Side-chain swaps in a minibinder against a putative zinc protease domain

The target is the putative ATP-dependent zinc protease domain-containing protein from the DPANN group.

Target sequence: MQERVVLGLTESILVGKLEVIARIDTGATSSSIDKALVDKLNLGPVITSKIIKSASGTKERPVIKAVIQLKNIEIEDEFTVADRSHMTYPVLIGQPILKKGQFLIDPLKEVKK

Starting binder sequence: EVDYLNIDITELEYEDFKILVKYFRELKRDKKLYGSPEFDKVRQYLIYFIVQNGMFESFKILQ

Folding the sequences together gives this model.
């Protein structure tokens, strides 16, 4: 039996020892993490940067590597560092992590934390 | 100058959302721009941002 793990539109994850709710986004070509969370957990160092086209023009965002635990699967991948302080989800999980974990997405699945 | 047709929709921050809300209101009030490609695209960015960040109370902005 080859079962792929099913994710909802949000999921509880561990970043280090800290449990947070992540947004699952099949449309995102990269994952993102809140700067405040990076600072709190002393994540990094910055390994590269990513150029993005924003509503205020072209911006450069730091990229770090970080390890998360998602549905008991440990995954290391790159995260852009962004200001998500006014947003519900401090972490956004994009295509690279979804591919590494071979996840299926079920929009009807409710995940509460 | 910002090309509102080519913003990286999945990289938006809250500061971008505020800019786009302000611009959407301008597009909405201008009869030549209402329903334009820019109007439609900015509306899409706002819907995406609201949904993806769990900001459902903000849907009233689009009314």
């Amino acid at each position: 039996m080859q079962e792929r793990v099913v994710l909802g539109l949000t999921e509880s994850i561990l970043v280090g020892k800290l449990e947070v709710i992540a947004r699952i986004d099949t449309g995102a070509t990269s994952s993102s993490i809140d700067k405040a969370l990076v600072d709190k957990l002393n994540l990094g160092p910055v390994i590269t940067s990513k150029i993005i086209k924003s509503a205020s023009g072209t911006k450069e965002r730091p990229v770090i590597k970080a390890v998360i635990q998602l549905k008991n699967i440990e995954i290391e991948d790159e995260f852009t560092v962004a200001d998500r302080s006014h947003m519900t989800y401090p972490v956004l999980i994009g295509q690279p992590i979804l591919k590494k974990g071979q996840f299926l997405i079920d929009p009807l699945k409710e995940v509460k934390k | 100058e910002v090309d509102y047709l080519n913003i990286d929709i999945t990289e938006l921050e809250y500061e971008d959302f505020k800019i786009l809300v302000k611009y959407f209101r301008e597009l909405k009030r201008d009869k030549k721009l209402y329903g334009s490609p820019e109007f439609d695209k900015v509306r899409q960015y706002l819907i995406y941002f609201i949904v993806q960040n769990g900001m459902f109370e903000s849907f009233k902005i689009l009314q």

All structures and binding outcomes described here are predictions from computed complexes, not measurements.

The first candidate carries I7L+Q52M and, according to the prediction, binds the target better than the starting design. In a binder loop, Leu7 rests against target Ser54 and Ala55 as isoleucine did. In helix 2, Met52 trades glutamine's side-chain hydrogen bonds to target Arg23 and Asp25 for packing against both, while its backbone still bonds to Arg23. A flexible nonpolar chain may suit this spot, although either swap could account for the gain. This design becomes the incumbent, the best so far and the basis for further swaps.

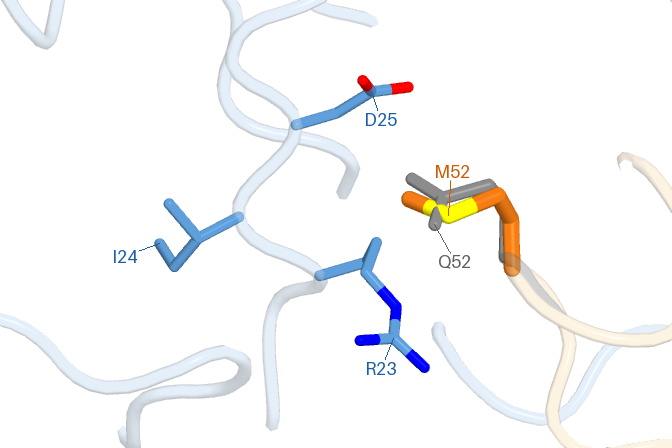
Q52M is shown with the old side chain in gray, the new one in orange, and target Arg23, Ile24 and Asp25 in blue. The close-ups each come from a single predicted structure, whose polar contacts are dashed; a bond that most other predictions lack is treated as absent in the text.

With E11D+L20M, modeled engagement of the target wanes. Binder loop residue Glu11 forms salt bridges with target Lys50 and Arg61 and a hydrogen bond with Ser30. The shorter Asp11 keeps the Lys50 bridge but loses the Arg61 bridge and the Ser30 bond. Since Met20 in helix 1 touches target Ala55 as leucine did, lost reach at position 11 is the likelier cause. Neither swap is kept.

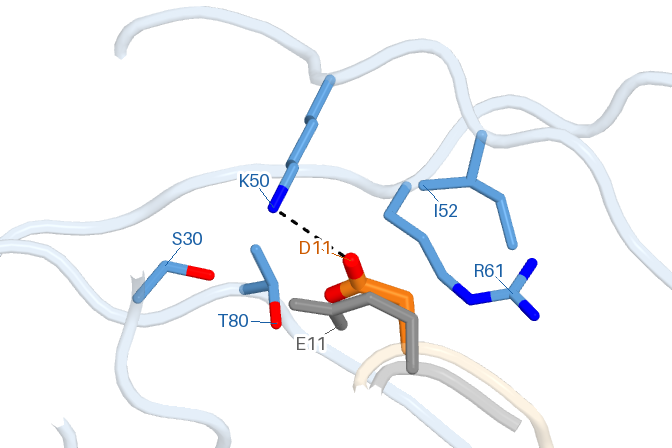
E11D is shown among target Ser30, Lys50, Ile52 and Arg61.

The D40F+G54D mutant is expected to bind more avidly than the incumbent. Binder loop residue Gly54 only grazes target Thr88 and Tyr89, whereas Asp54 forms a salt bridge with Arg23 and both hydrogen-bonds to and lies against Tyr89. Position 40, in helix 2, has no lasting target contact in either form. The new charge pair plausibly explains the gain, though it is not tested alone. Both swaps pass into the new incumbent.

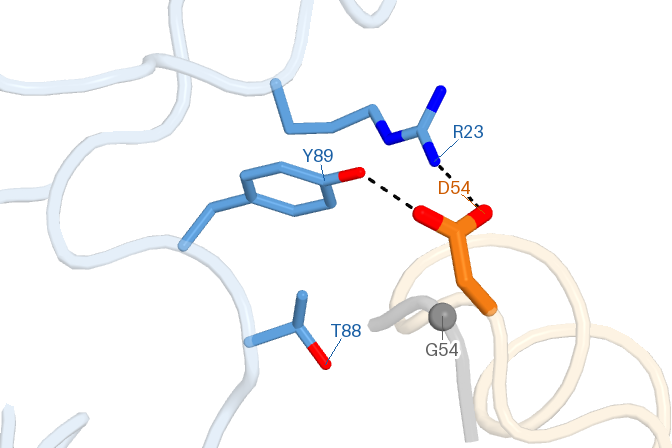
G54D appears beside target Arg23, Thr88 and Tyr89.

As a variant of the incumbent, E13D+M52H is a weaker predicted binder and is set aside. In the binder loop, Asp13 preserves the salt bridges to target Lys59 and Arg61, but gives up glutamate's packing against Arg61, Ala82 and Asp83 and its hydrogen bond to the Asp83 backbone. Binder His52 retains methionine's contacts, which suggests that position 13 needs length as well as charge.

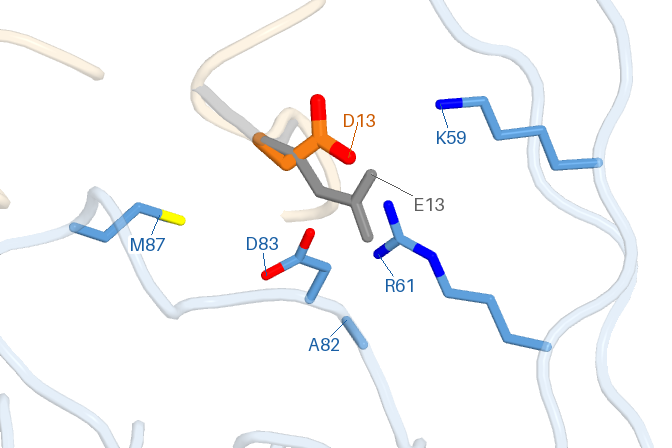
E13D is drawn with target Lys59, Arg61, Ala82 and Asp83.

The N6D+D16N candidate is predicted to bind far worse than the incumbent and is dropped. Before the swaps, the backbone of binder loop residue Asn6 hydrogen-bonds to target Lys53, while Asp16 in helix 1 touches target Ala55 and bonds to its backbone. The variant cannot be placed reliably on the target, so its contacts cannot show which swap is responsible.

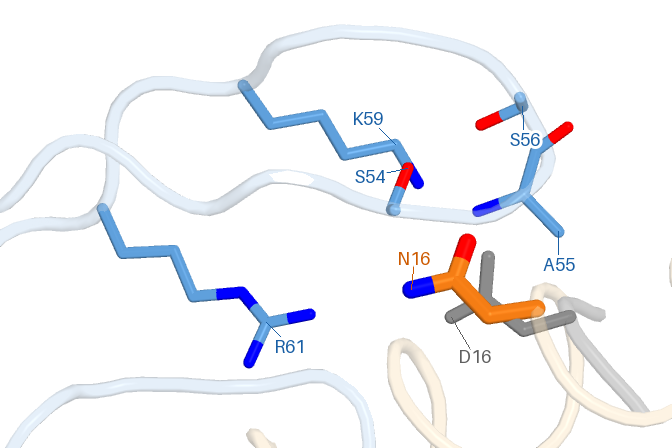
D16N is overlaid on the incumbent's pose near target Ser54, Ala55 and Ser56.

For V2R+M52E, computed engagement of the target weakens, and the incumbent stays. Binder loop residue Arg2 exchanges valine's contact with target Ala55 for contacts with Ser56 and Gly57. Binder Glu52 gains a salt bridge to target Arg23, but puts a negative charge near Asp25, against which methionine packed. Repulsion there may outweigh the new bridge, although Arg2 could also contribute.

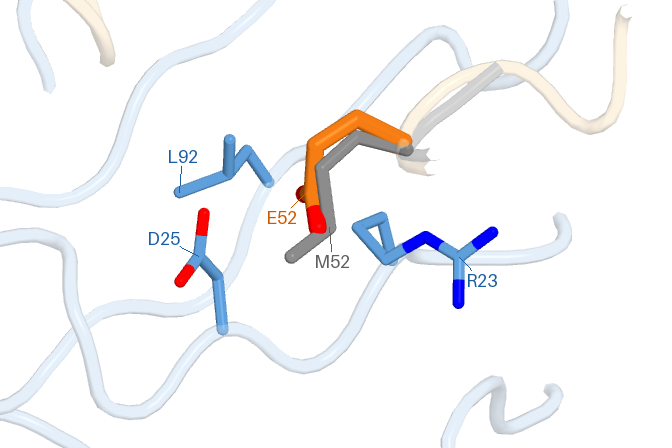
M52E is shown with target Arg23, Asp25 and Leu92.

The N6Y+D16Y mutant is expected to bind far less avidly than the incumbent and is discarded. Bulky rings replace two small polar binder residues that bonded to target Lys53 and Ala55, and no dependable bound arrangement emerges. The same two positions changed in N6D+D16N, so at least one appears sensitive to substitution.

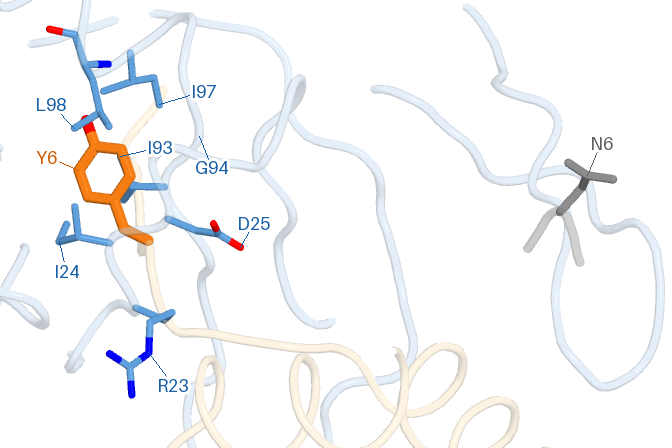
N6Y is overlaid on the incumbent's pose, with target Arg23, Asp25, Ile93 and Ile97 among the residues drawn.

The L7F+S58D candidate is a much weaker binder in the model and is not kept. Binder Phe7 retains leucine's contacts with target Ser54 and Ala55 and extends to Lys53, while binder Asp8 stops packing against Lys53 and Val2 leaves Ala55. Binder Asp16 gains hydrogen bonds, evidently without compensating. Position 58 in helix 3 makes no stable contact before or after, so the ring may be disturbing the loop's fit.

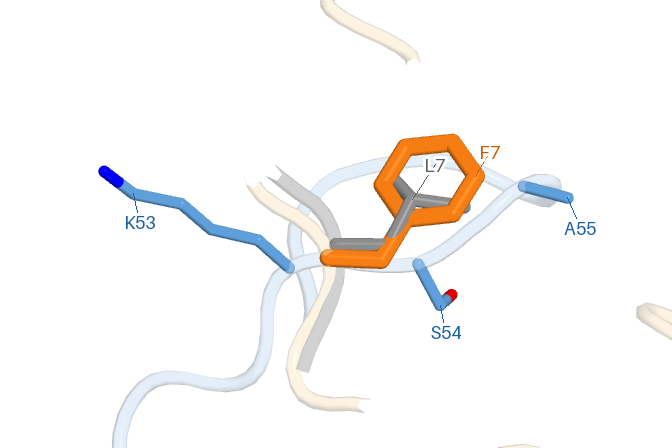
L7F appears against target Lys53, Ser54 and Ala55.

According to the prediction, N6D+F49L binds about as well as the incumbent, which is retained. Binder Asp6 replaces a backbone hydrogen bond to target Lys53 with a salt bridge and packing, while Leu49 in helix 2 largely loses phenylalanine's contact with target Met87. The effects may cancel, or both may be small. Because N6D is tolerated here, D16N becomes the likelier cause of the loss with N6D+D16N.

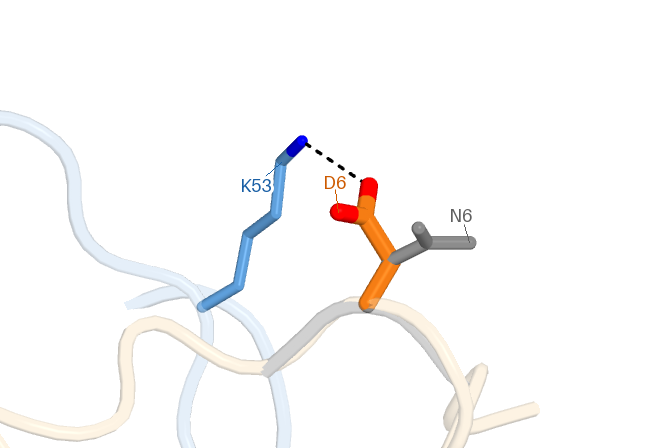
N6D is drawn next to target Lys53.

With P37K+F59L, predicted engagement persists essentially unchanged. Binder positions 37 in helix 2 and 59 in helix 3 have no sustained contact with the target in either design, which fits the neutral result. Neither swap is adopted.

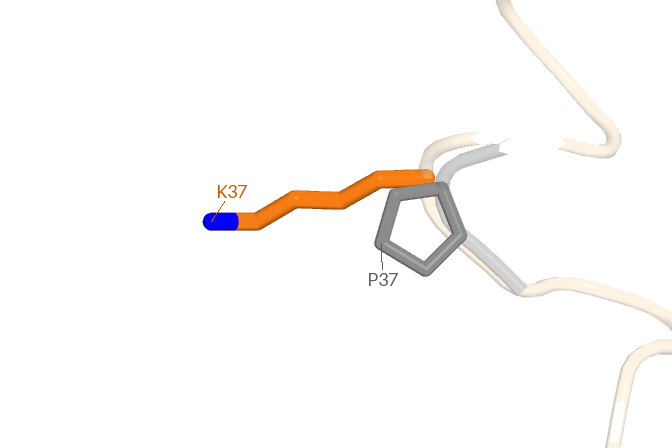
P37K is shown with no target residue near enough to draw.

The K18I+L46I mutant is expected to bind much as the incumbent does. The binder loses a charge in helix 1 and changes a side chain's branching in helix 2, but neither position steadily touches the target before or after. The incumbent stands.

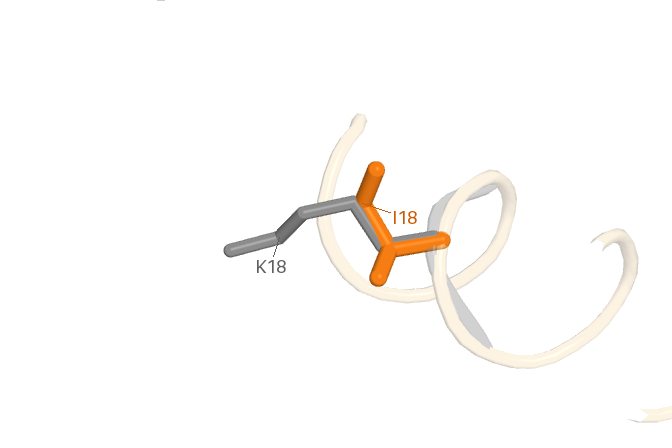
K18I is shown without target residues, none being close by.

As a variant of the incumbent, D16R+I19V is a far weaker predicted binder and is rejected. Both swaps lie in helix 1, where binder Asp16 bonds to the backbone of target Ala55 and Ile19 rests on Ala55 and Ser56. The variant has no trustworthy placement from which to read contacts. Asparagine, tyrosine and arginine at position 16 all accompany large losses, suggesting that this target loop favors a small, charged hydrogen-bond acceptor, though none of the three is tested alone.

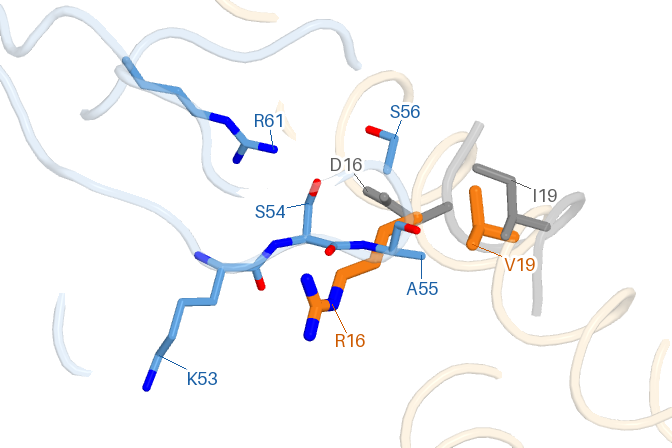
D16R+I19V is overlaid on the incumbent's pose near target Lys53, Ser54, Ala55 and Ser56.

The L7F+T10G candidate is predicted to bind far worse than the incumbent and is dropped. Binder Phe7 again reaches target Lys53 as binder Asp8 loses its packing there. In the same loop, Gly10 gives up threonine's contact with target Ala28, and Glu11 loses its bridge to target Lys50. A second large loss with Phe7 implicates the ring, although glycine may add to the damage.

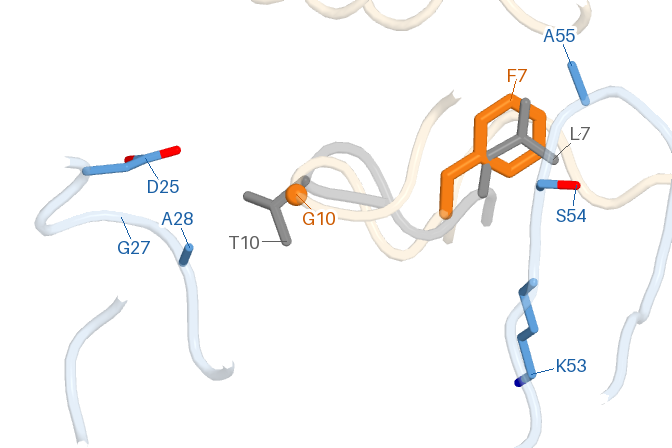
L7F+T10G is shown with target Gly27, Ala28, Lys53, Ser54 and Ala55.

For N6Q+D54E, modeled engagement stays about level, and the incumbent remains. Binder Glu54 reproduces aspartate's salt bridge to target Arg23 and its contacts with Tyr89, so either acid seems to serve. Binder Gln6 only brushes target Lys53, suggesting that the backbone hydrogen bond made by Asn6 is dispensable.

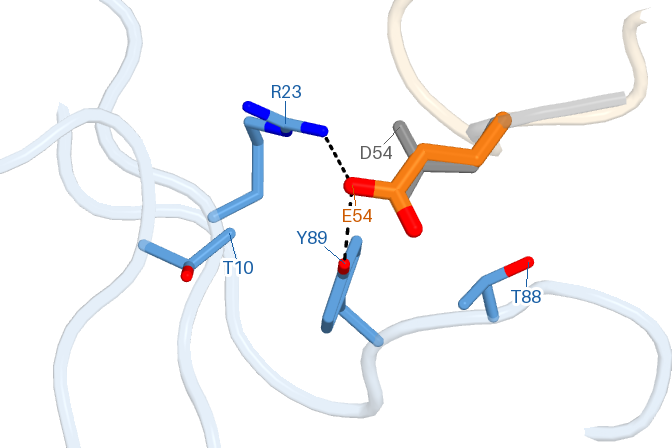
D54E appears beside target Arg23, Thr88 and Tyr89.

The T10G+D30S mutant is expected to bind less avidly than the incumbent and is set aside. Binder Gly10 again loses target Ala28, and neighboring Glu11 gains contact with target Thr80 but loses its Lys50 bridge. Binder loop position 30 has no lasting contact either way. Glycine probably costs packing and makes the binding loop more flexible.

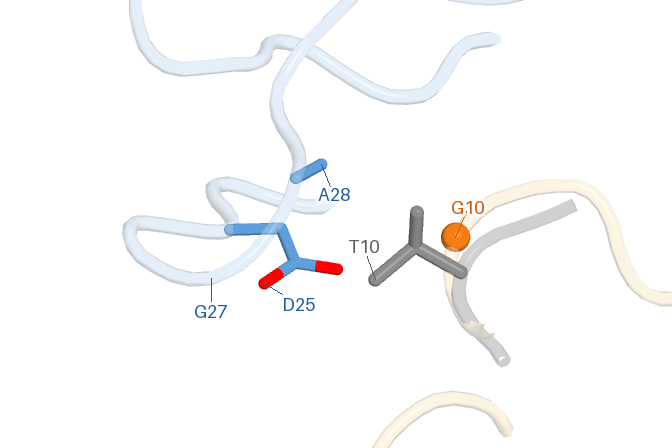
T10G is drawn with target Asp25, Gly27 and Ala28.

The T10G+F56S candidate is a weaker binder in the model and is not kept. Binder position 56 in helix 3 makes no stable target contact in either form, while Gly10 once more loses target Ala28. This time the bridge from binder Glu11 to target Lys50 survives, so removal of threonine itself is the more consistent explanation across the glycine variants.

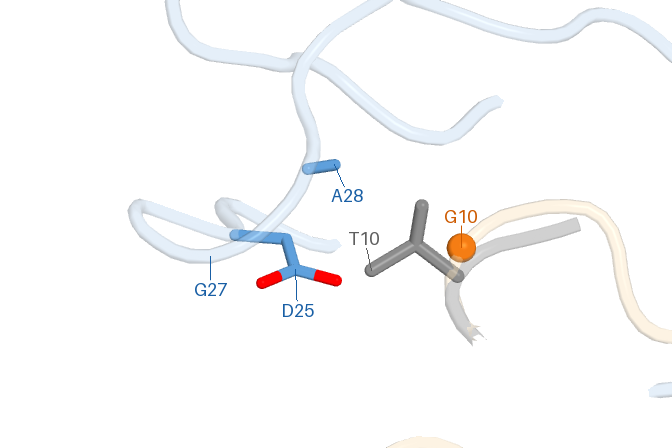
T10G in this candidate is shown near target Asp25, Gly27 and Ala28.

The best design overall carries I7L+D40F+Q52M+G54D. It is predicted to bind far better than the starting design, with a confidently modeled interface.

Final binder sequence: EVDYLNLDITELEYEDFKILVKYFRELKRDKKLYGSPEFFKVRQYLIYFIVMNDMFESFKILQ

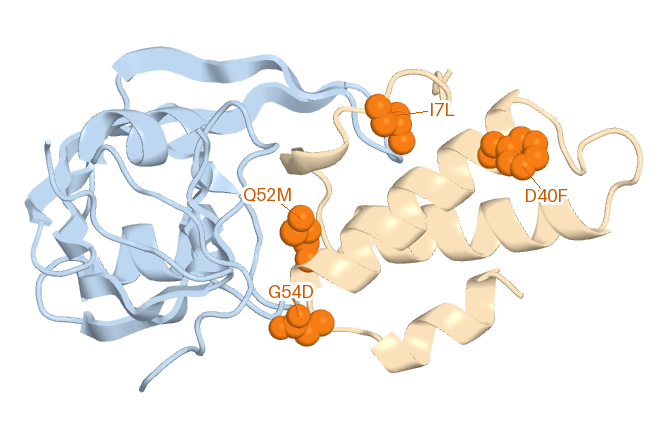
The final complex is shown with the target in pale blue, the binder in pale orange and the side chains that differ from the start as orange spheres.

The predictions favor a binder that fits closely around target residues Lys53 to Ala55, with an aliphatic side chain such as leucine at position 7, backbone pairing through Asp8, aspartate at 16, and nonpolar packing from 19 and 20. They also favor threonine at binder position 10 against target Ala28, and glutamates at 11 and 13, long enough to pair with target Lys50, Lys59 and Arg61 while reaching neighboring residues. Near target Arg23, Asp25 and Tyr89, the preferred binder combination is methionine at 52 and either acid at 54.

Because the swaps come in pairs, these assignments are inferences. The models argue against a ring at binder position 7, glycine at 10, shortened acids at 11 or 13, replacement of Asp16, and a negative charge at 52 beside target Asp25. The swaps tried away from the interface at binder positions 18, 37, 46 and 59 are tolerated but bring no predicted gain.